# A minibinder against a prolyl 4-hydroxylase domain protein

The target was a prolyl 4-hydroxylase alpha subunit domain-containing protein from Actinomycetes.

Target sequence: MLRTTAEFTRTSGPIAAHVATGILTESAVRELDAAYPGDDRFEKVVFSSPVKRFRLGSLWLSRDGKRLPAAERLPAVWSQLLDDLDGPEFTARLEEVTGLALAGLPRDTGLFTHAEGEFISLHHDEPEKALTVVLYFNRDWPADGGGHFEVRASHNPTTAPVRSLPPVAGTAVAFDSSVWHATSTVTTGRTLRAAVLEFWRDRPQR

Starting binder: LSDNAKLLDSGENYEVYLEDGHLILLDIAPAYEVYDDIPEDSDDLVVLVISKSVDGFTPEEIEELIDEIVEYAYDAKDAY

In silico complex, binder last:
Amino acid sequence: MLRTTAEFTRTSGPIAAHVATGILTESAVRELDAAYPGDDRFEKVVFSSPVKRFRLGSLWLSRDGKRLPAAERLPAVWSQLLDDLDGPEFTARLEEVTGLALAGLPRDTGLFTHAEGEFISLHHDEPEKALTVVLYFNRDWPADGGGHFEVRASHNPTTAPVRSLPPVAGTAVAFDSSVWHATSTVTTGRTLRAAVLEFWRDRPQR
Amino acid sequence: LSDNAKLLDSGENYEVYLEDGHLILLDIAPAYEVYDDIPEDSDDLVVLVISKSVDGFTPEEIEELIDEIVEYAYDAKDAY
Repeated sequence: MLRTTAEFTRTSGPIAAHVATGILTESAVRELDAAYPGDDRFEKVVFSSPVKRFRLGSLWLSRDGKRLPAAERLPAVWSQLLDDLDGPEFTARLEEVTGLALAGLPRDTGLFTHAEGEFISLHHDEPEKALTVVLYFNRDWPADGGGHFEVRASHNPTTAPVRSLPPVAGTAVAFDSSVWHATSTVTTGRTLRAAVLEFWRDRPQR
Repeated sequence: LSDNAKLLDSGENYEVYLEDGHLILLDIAPAYEVYDDIPEDSDDLVVLVISKSVDGFTPEEIEELIDEIVEYAYDAKDAY
């Protein structure tokens, strides 16, 4: 259901963020949308610190390369997507696109939502996070609906984004921990739906 | 939290409640550990709130949810 041959385009300049559209088959988009887990499966999370703030729903499906109990109760099409995301073909494609050595790294995977008013503030990730891949599932997202994946050249949120990506189904972005990014506030009554795959070089114990 | 919240678990920097069919984890830190230039006698802040519906869960499953929420609370901050 993943098109591993999809073209990734690097954001210009020194920014290591790579964008693909159409990474999902049309039938996969329809099936994944129809079977997206219900809101009751998600944890609602509010976080605030000097460097990062967010509001979202999360459903963690694997951590440190191990499937969590929540993954056992997924609809079949979602379990298949997880298998494809964890597969050697997609991993090799990400290595080709990014130049990173990923195959031996532990990975986390989760589903995420942003309801109206929810967001992730501008930040960059811990250096130990080698790569993050965000995949979107929203069909017919309104043009003024917010929820854009935004990339900026620096920590300053008042500067114009160098990329602003609507969360359209089949869009994927792969970026390393140096990239300043945000999810802009959702301004529509629709809930933004995403999946996130994270590779960790050297994850500290909790 | 309402007066109806029932404390289920706690540790040095967290509390877990049951309130109106939801597990609620609060991660609590002194303000001086979160922000610079705050006196060491500052009040505590709630820096993370996690809320999860327990509708349709058995008592055994709820205990597993408590353990999972507590175990992975610090990882929640790493959301993309």

All structures and binding effects described here were predicted by computation, and none was measured in a laboratory.

## The C-terminal loop, pairing strand and helix

Trial 1 made Y80T in the starting design, the initial reference. The binder's terminal Tyr80 lay against target Phe112, Ile120, Val134 and Val196 and hydrogen-bonded to His114. With Y80T, predicted affinity fell. Threonine kept the backbone hydrogen bonds to target His123 and His181 but packed only against Thr132 and Val196, so it was probably too short to fill this largely hydrophobic pocket.

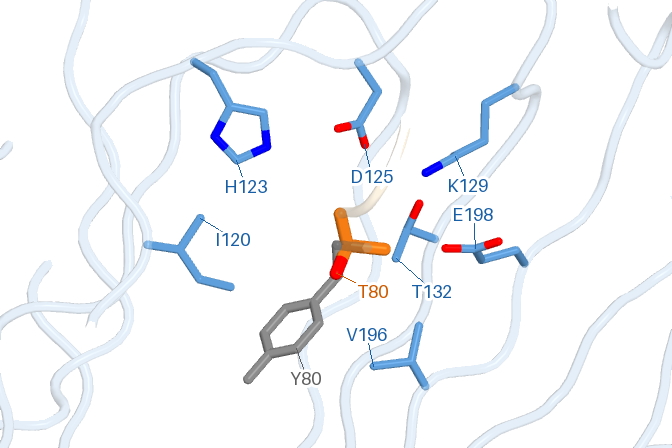
Y80T, with the old side chain gray, the new one orange and target residues, including Ile120, Thr132 and Val196, blue. These views use one predicted model apiece and draw its polar contacts as dashes; some don't hold up in repeat predictions, and the text doesn't count them.

Trial 2 combined I50N, K52E and Y72H. On the binder strand that paired with the target, Ile50 touched target Glu43 and Val45, and Lys52 hydrogen-bonded to the backbone of target Asp40 and Arg41. Tyr72, on the helix, rested on target Arg63. Per the model, these changes probably impaired recognition severely. No reliable pose emerged. A glutamate beside target Asp40 and Glu43 may have been repelled, but no single change could be blamed.

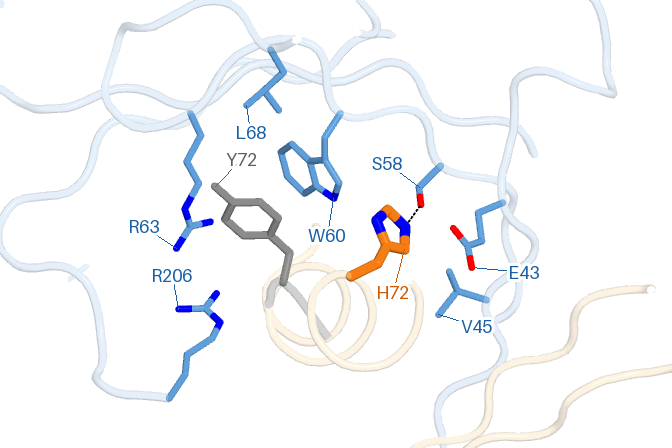
Y72H among target residues including Trp60, Arg63 and Leu68.

Trial 3 made Y35F, L48D and K77E. Tyr35, in a binder loop, touched target Pro50, while the strand's Leu48 and the helix's Lys77 both leaned on target Phe47. The predicted effect on binding was strongly unfavorable. The binder could not be placed with confidence, though carboxylates around an aromatic ring would plausibly be a poor match.

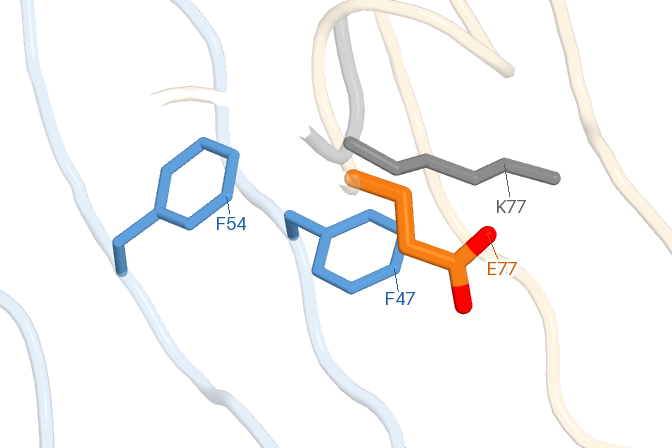
K77E beside target Phe47 and Phe54.

Trial 4 joined S51Q, E71W and D78H. The binder's Ser51 paired through its backbone with target Lys44. On the helix, Glu71 grazed target Arg206, and Asp78 lay against target Trp200, its backbone bonded to Lys129. Following these changes, the modelled complex was less stable. Gln51 kept the pairing, Trp71 met target Arg206, and His78 traded target Trp200 for Glu126. Tyr80 also lost its bond to target His114, and Ala79 its contact with Phe54, so a disturbed binder tail may have contributed.

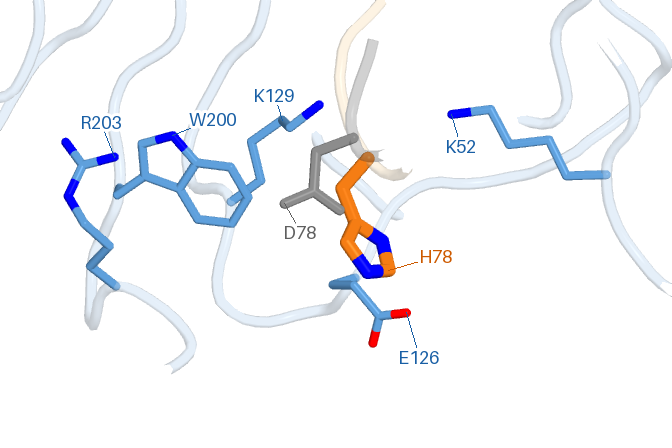
D78H with target Glu126, Lys129 and Trp200 among the residues drawn.

Trial 5 made A76W, at a helix position where alanine only brushed target Val45 and Phe54. For A76W, computed binding was lower. The tryptophan reached target Val45, Ser58 and Trp60, but the binder's tail again lost its contacts with target Phe54 and His114. The rigid ring probably gained surface at the expense of its neighbors.

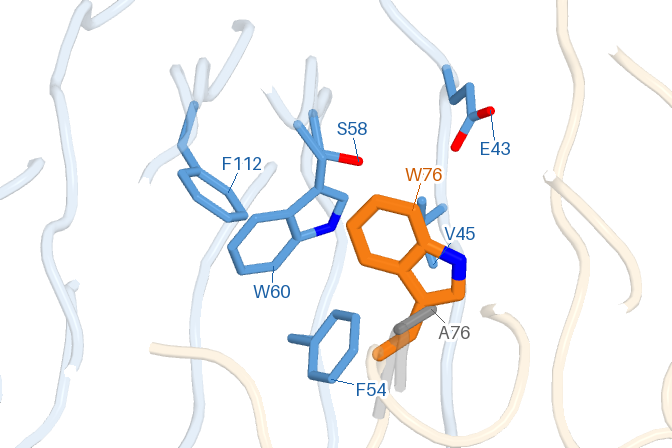
A76W near target Val45, Phe54, Ser58 and Trp60.

Trial 6 made D75E in the helix, where Asp75 formed salt bridges with target Arg63 and Arg203. With D75E, predicted affinity stayed about where it was, and the reference stood. Glutamate kept those bridges and touched target Arg206, but it also approached target Asp108, whose like charge may have offset any gain.

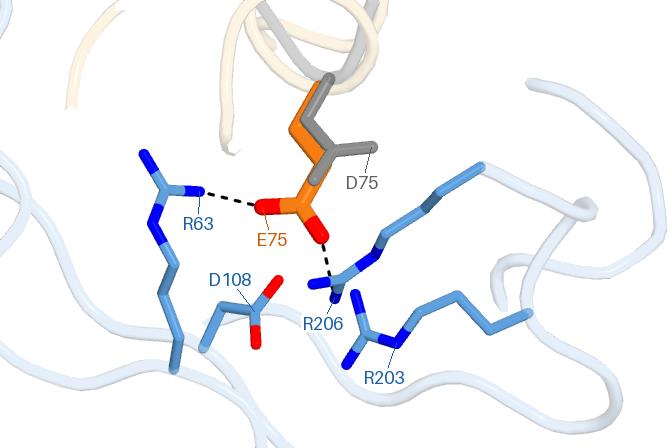
D75E with target Arg63, Asp108, Arg203 and Arg206.

Trial 7 made V49T in the strand, where the backbone of Val49 paired with target Val46. Per the model, V49T probably enhanced recognition, and it became the reference. Thr49 made the same pairing, so the contacts did not explain the gain. Threonine retains the beta branching that suits a strand, and its hydroxyl may have suited the surroundings better.

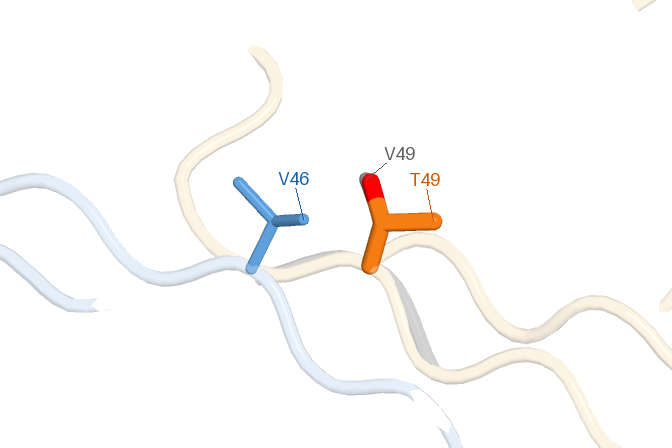
V49T beside target Val46.

Trial 8 made Y80N, replacing the ring that sat among target Phe112, Ile120, Val134 and Val196. The predicted effect on binding was unfavorable. Asparagine made only glancing contacts, with target Ile120, His123 and nearby polar residues. Like threonine, it seemed too short and polar for the pocket.

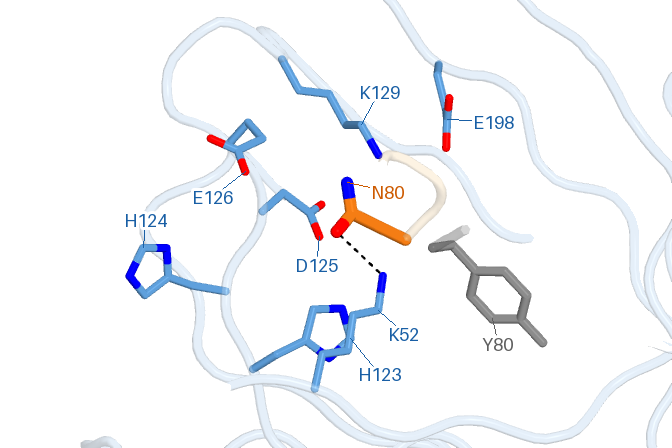
Y80N near target His123, Asp125, Lys129 and Glu198.

Trial 9 combined V47A, D75P and Y80E. The binder's Val47 paired with target Ser48, Asp75 formed a salt bridge with target Arg63, and Tyr80 occupied the pocket. Following these changes, the complex was predicted to be far less stable. There was no trustworthy pose to inspect, but each change had a plausible cost: alanine favors strands less than valine, proline disrupts helices, and a carboxylate is expensive to bury.

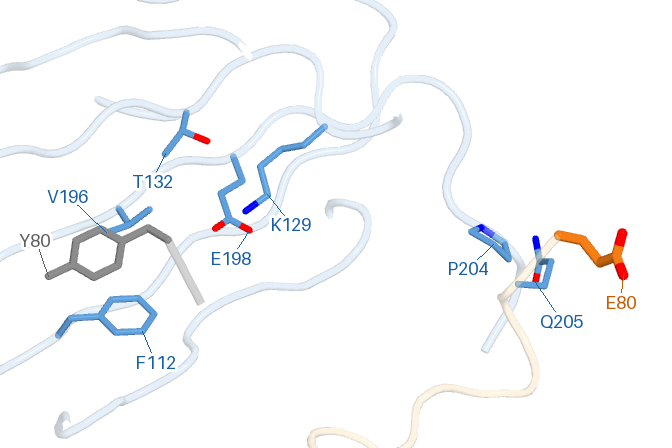
Y80E, with the variant laid onto the earlier design's pose, near target Phe112, Val196 and Glu198.

Trial 10 made V47I, K52Y and Y72W. The binder's Val47 paired with target Ser48, its Lys52 bonded to the backbone of target Asp40 and Arg41, and its Tyr72 touched target Arg63 and Leu68. For this set, computed binding was roughly steady, and the reference was kept. Ile47 preserved the pairing, Tyr52 lay against target Phe42 and Glu43, and Trp72 also met Glu43. New packing may have compensated for the lost hydrogen bonds.

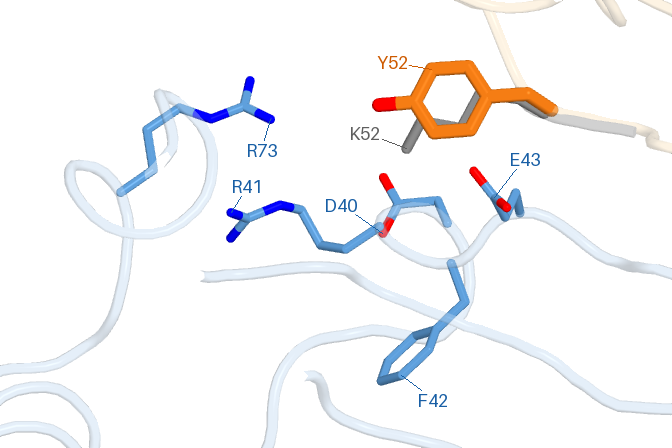
K52Y near target Asp40, Arg41, Phe42 and Glu43.

Trial 11 made A73R, at a helix position with no lasting target contact. With A73R, predicted affinity rose sharply, and this design became the reference. The arginine made no lasting contact either, but a binder loop changed its grip: Tyr35 hydrogen-bonded to target Ser49, and Ala31 replaced Val34 against target Pro50. Strand contacts with target Val45 and Arg41 were lost. The benefit was presumably indirect, perhaps through the binder's own fold or its reduced negative charge, and the contacts did not account for its size.

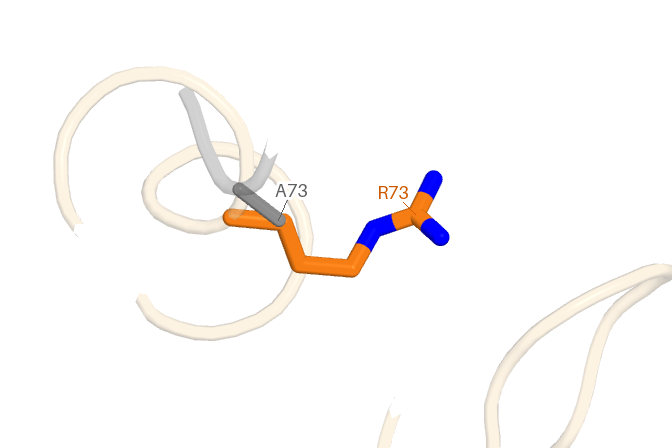
A73R, with no target residue close enough to be drawn.

## The strand and its neighboring loops

Trial 12 combined V46I, I50T and Y80K. On the binder's strand, Val46 touched target Phe47 and Ser49, and Ile50 touched target Glu43, while Tyr80 sat in the pocket. Per the model, recognition probably remained intact, and the reference stood. Ile46 kept its partners, and Thr50 hydrogen-bonded to target Glu43. Lys80 lay against target Ile120, Val134 and Val196, suggesting that its long hydrocarbon stem could partly replace a ring, although the other changes may have hidden a cost.

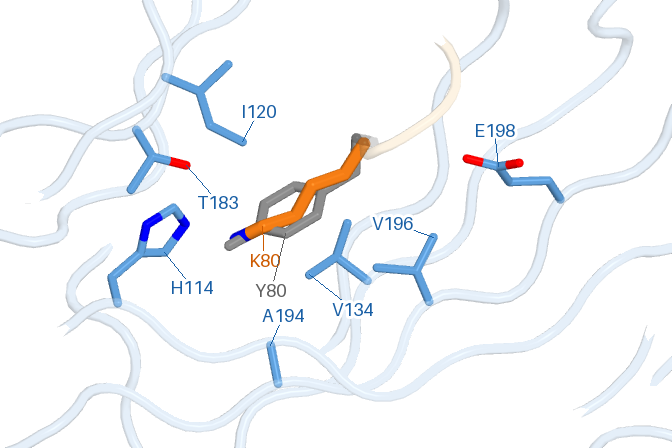
Y80K among target residues including Ile120, Val134, Val196 and Glu198.

Trial 13 made K52H. The binder's Lys52 now formed a salt bridge with target Glu43 and bonded to the backbone of Asp40. The predicted effect on binding was unfavorable. Histidine bonded to the backbone of target Arg41 and packed along Arg41, Phe42 and Glu43, but the salt bridge was gone, as was the bond from binder Tyr35 to target Ser49. Those losses may explain the result, though the earlier tolerance of tyrosine, among other changes, argued against a strict need for charge.

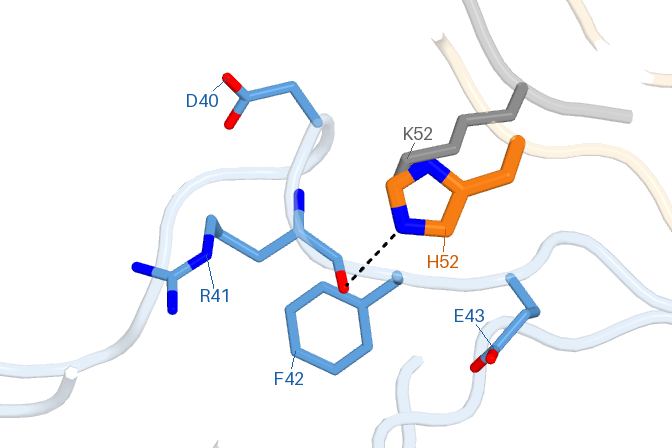
K52H with target Asp40, Arg41, Phe42 and Glu43.

Trial 14 made Y35L, I38F and Y80F. In the binder loop, Tyr35 contacted target Ser49 and Val51, and Ile38 touched target Pro50. In the pocket, Tyr80 hydrogen-bonded to target His114. Following these changes, the modelled complex was about equally stable, and the reference was retained. Leu35 and Phe38 both met target Pro50. Phe80 lost the His114 bond but kept target Phe112 and Ile120 and reached Phe54, Leu56 and Trp60, so different hydrophobic packing may have made up for the missing hydroxyl.

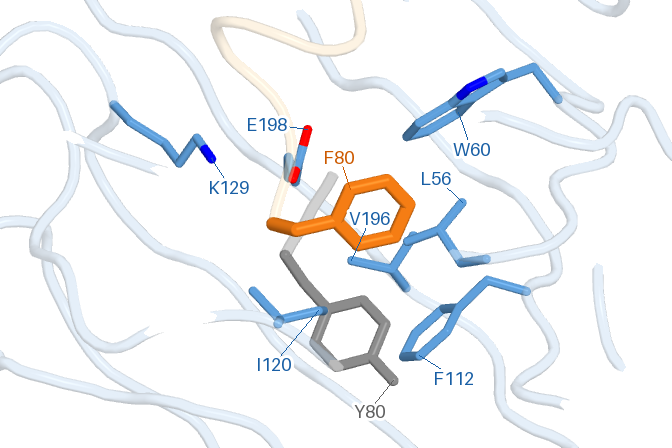
Y80F near target Leu56, Trp60, Phe112 and Ile120.

Trial 15 combined Y35R, K52V and E71K. The binder's Tyr35 engaged target Ser49 and Val51, its Lys52 held target Asp40 and Glu43, and its Glu71 skimmed target Arg206. For this set, predicted binding was much lower. The binder shifted, with Arg35 on target Val51, Val52 on target Val45, and Thr49 now pairing with target Ser48. The strand appeared to have slipped register, perhaps because anchors on both sides were removed together.

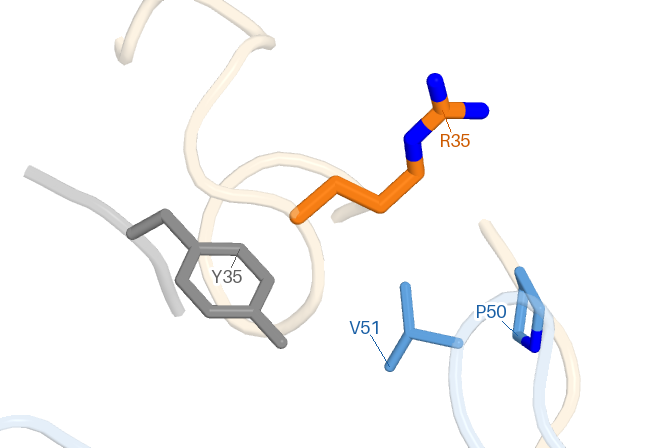
Y35R, with the old binder laid onto the new pose, beside target Pro50 and Val51.

## The helix and the target's sheet

Trial 16 made D44L, A76R and A79F. Asp44, in a binder loop, touched target Pro50, the helix's Ala76 touched target Val45, and Ala79, just beyond the helix, touched target Phe54. With these changes, predicted affinity rose, and the design became the reference. Leu44 offered Pro50 a nonpolar partner, and Arg76 formed a salt bridge with target Glu43 as binder Lys52 gave up its own, though it also came near target Arg206. Phe79 spread across target Phe54, Leu56, Ser58, Trp60 and Phe112. Fuller coverage of that aromatic patch was a plausible benefit, but none of these changes was tested alone.

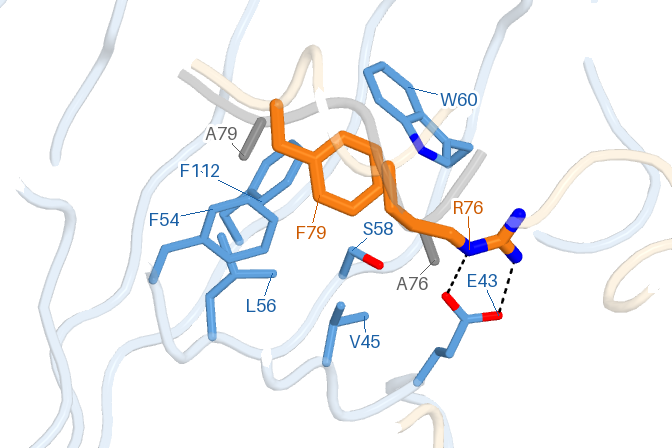
A79F and A76R with target Glu43, Val45, Phe54, Leu56, Ser58, Trp60 and Phe112.

## What the target wants from a binder

The best design came from trial 16. It carried D44L, V49T, A73R, A76R and A79F, and was predicted to bind far better than the start.

Its sequence: LSDNAKLLDSGENYEVYLEDGHLILLDIAPAYEVYDDIPEDSDLLVVLTISKSVDGFTPEEIEELIDEIVEYRYDRKDFY

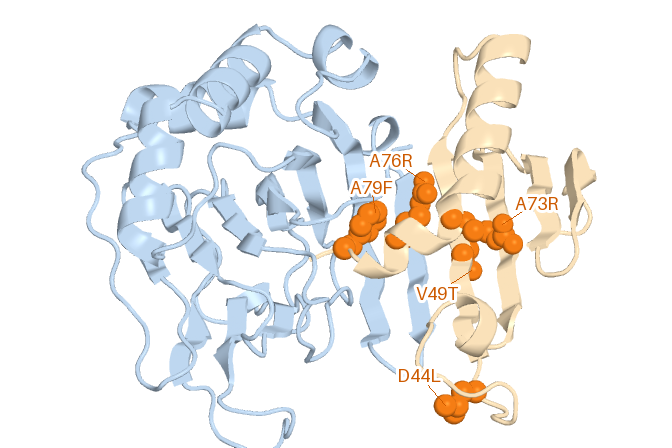
The whole final complex, with the target pale blue, the binder pale orange and side chains that differ from the start as orange spheres.

The predictions favored a binder strand whose positions 47, 49 and 51 paired through the backbone with target Ser48, Val46 and Lys44, with threonine preferred over valine at 49. Around it, the best design placed Leu48 and Lys77 against target Phe47, nonpolar loop residues around target Pro50, and lysine at 52 beside target Asp40 and Glu43. On the helix, arginine at 73 was strongly favored despite lacking a steady target contact, and either acidic residue served at 75, near the target's arginines. Arg76 and Phe79 were favored as a set with Leu44. Position 80 called for a large side chain with nonpolar surface: tyrosine served, and phenylalanine and lysine were tolerated alongside other changes.

The predictions disfavored short polar residues at binder position 80, tryptophan at 76 and histidine at 52. Acidic residues at 48, 52, 77 or 80 and proline at 75 also looked worth avoiding, although each appeared only in a combination.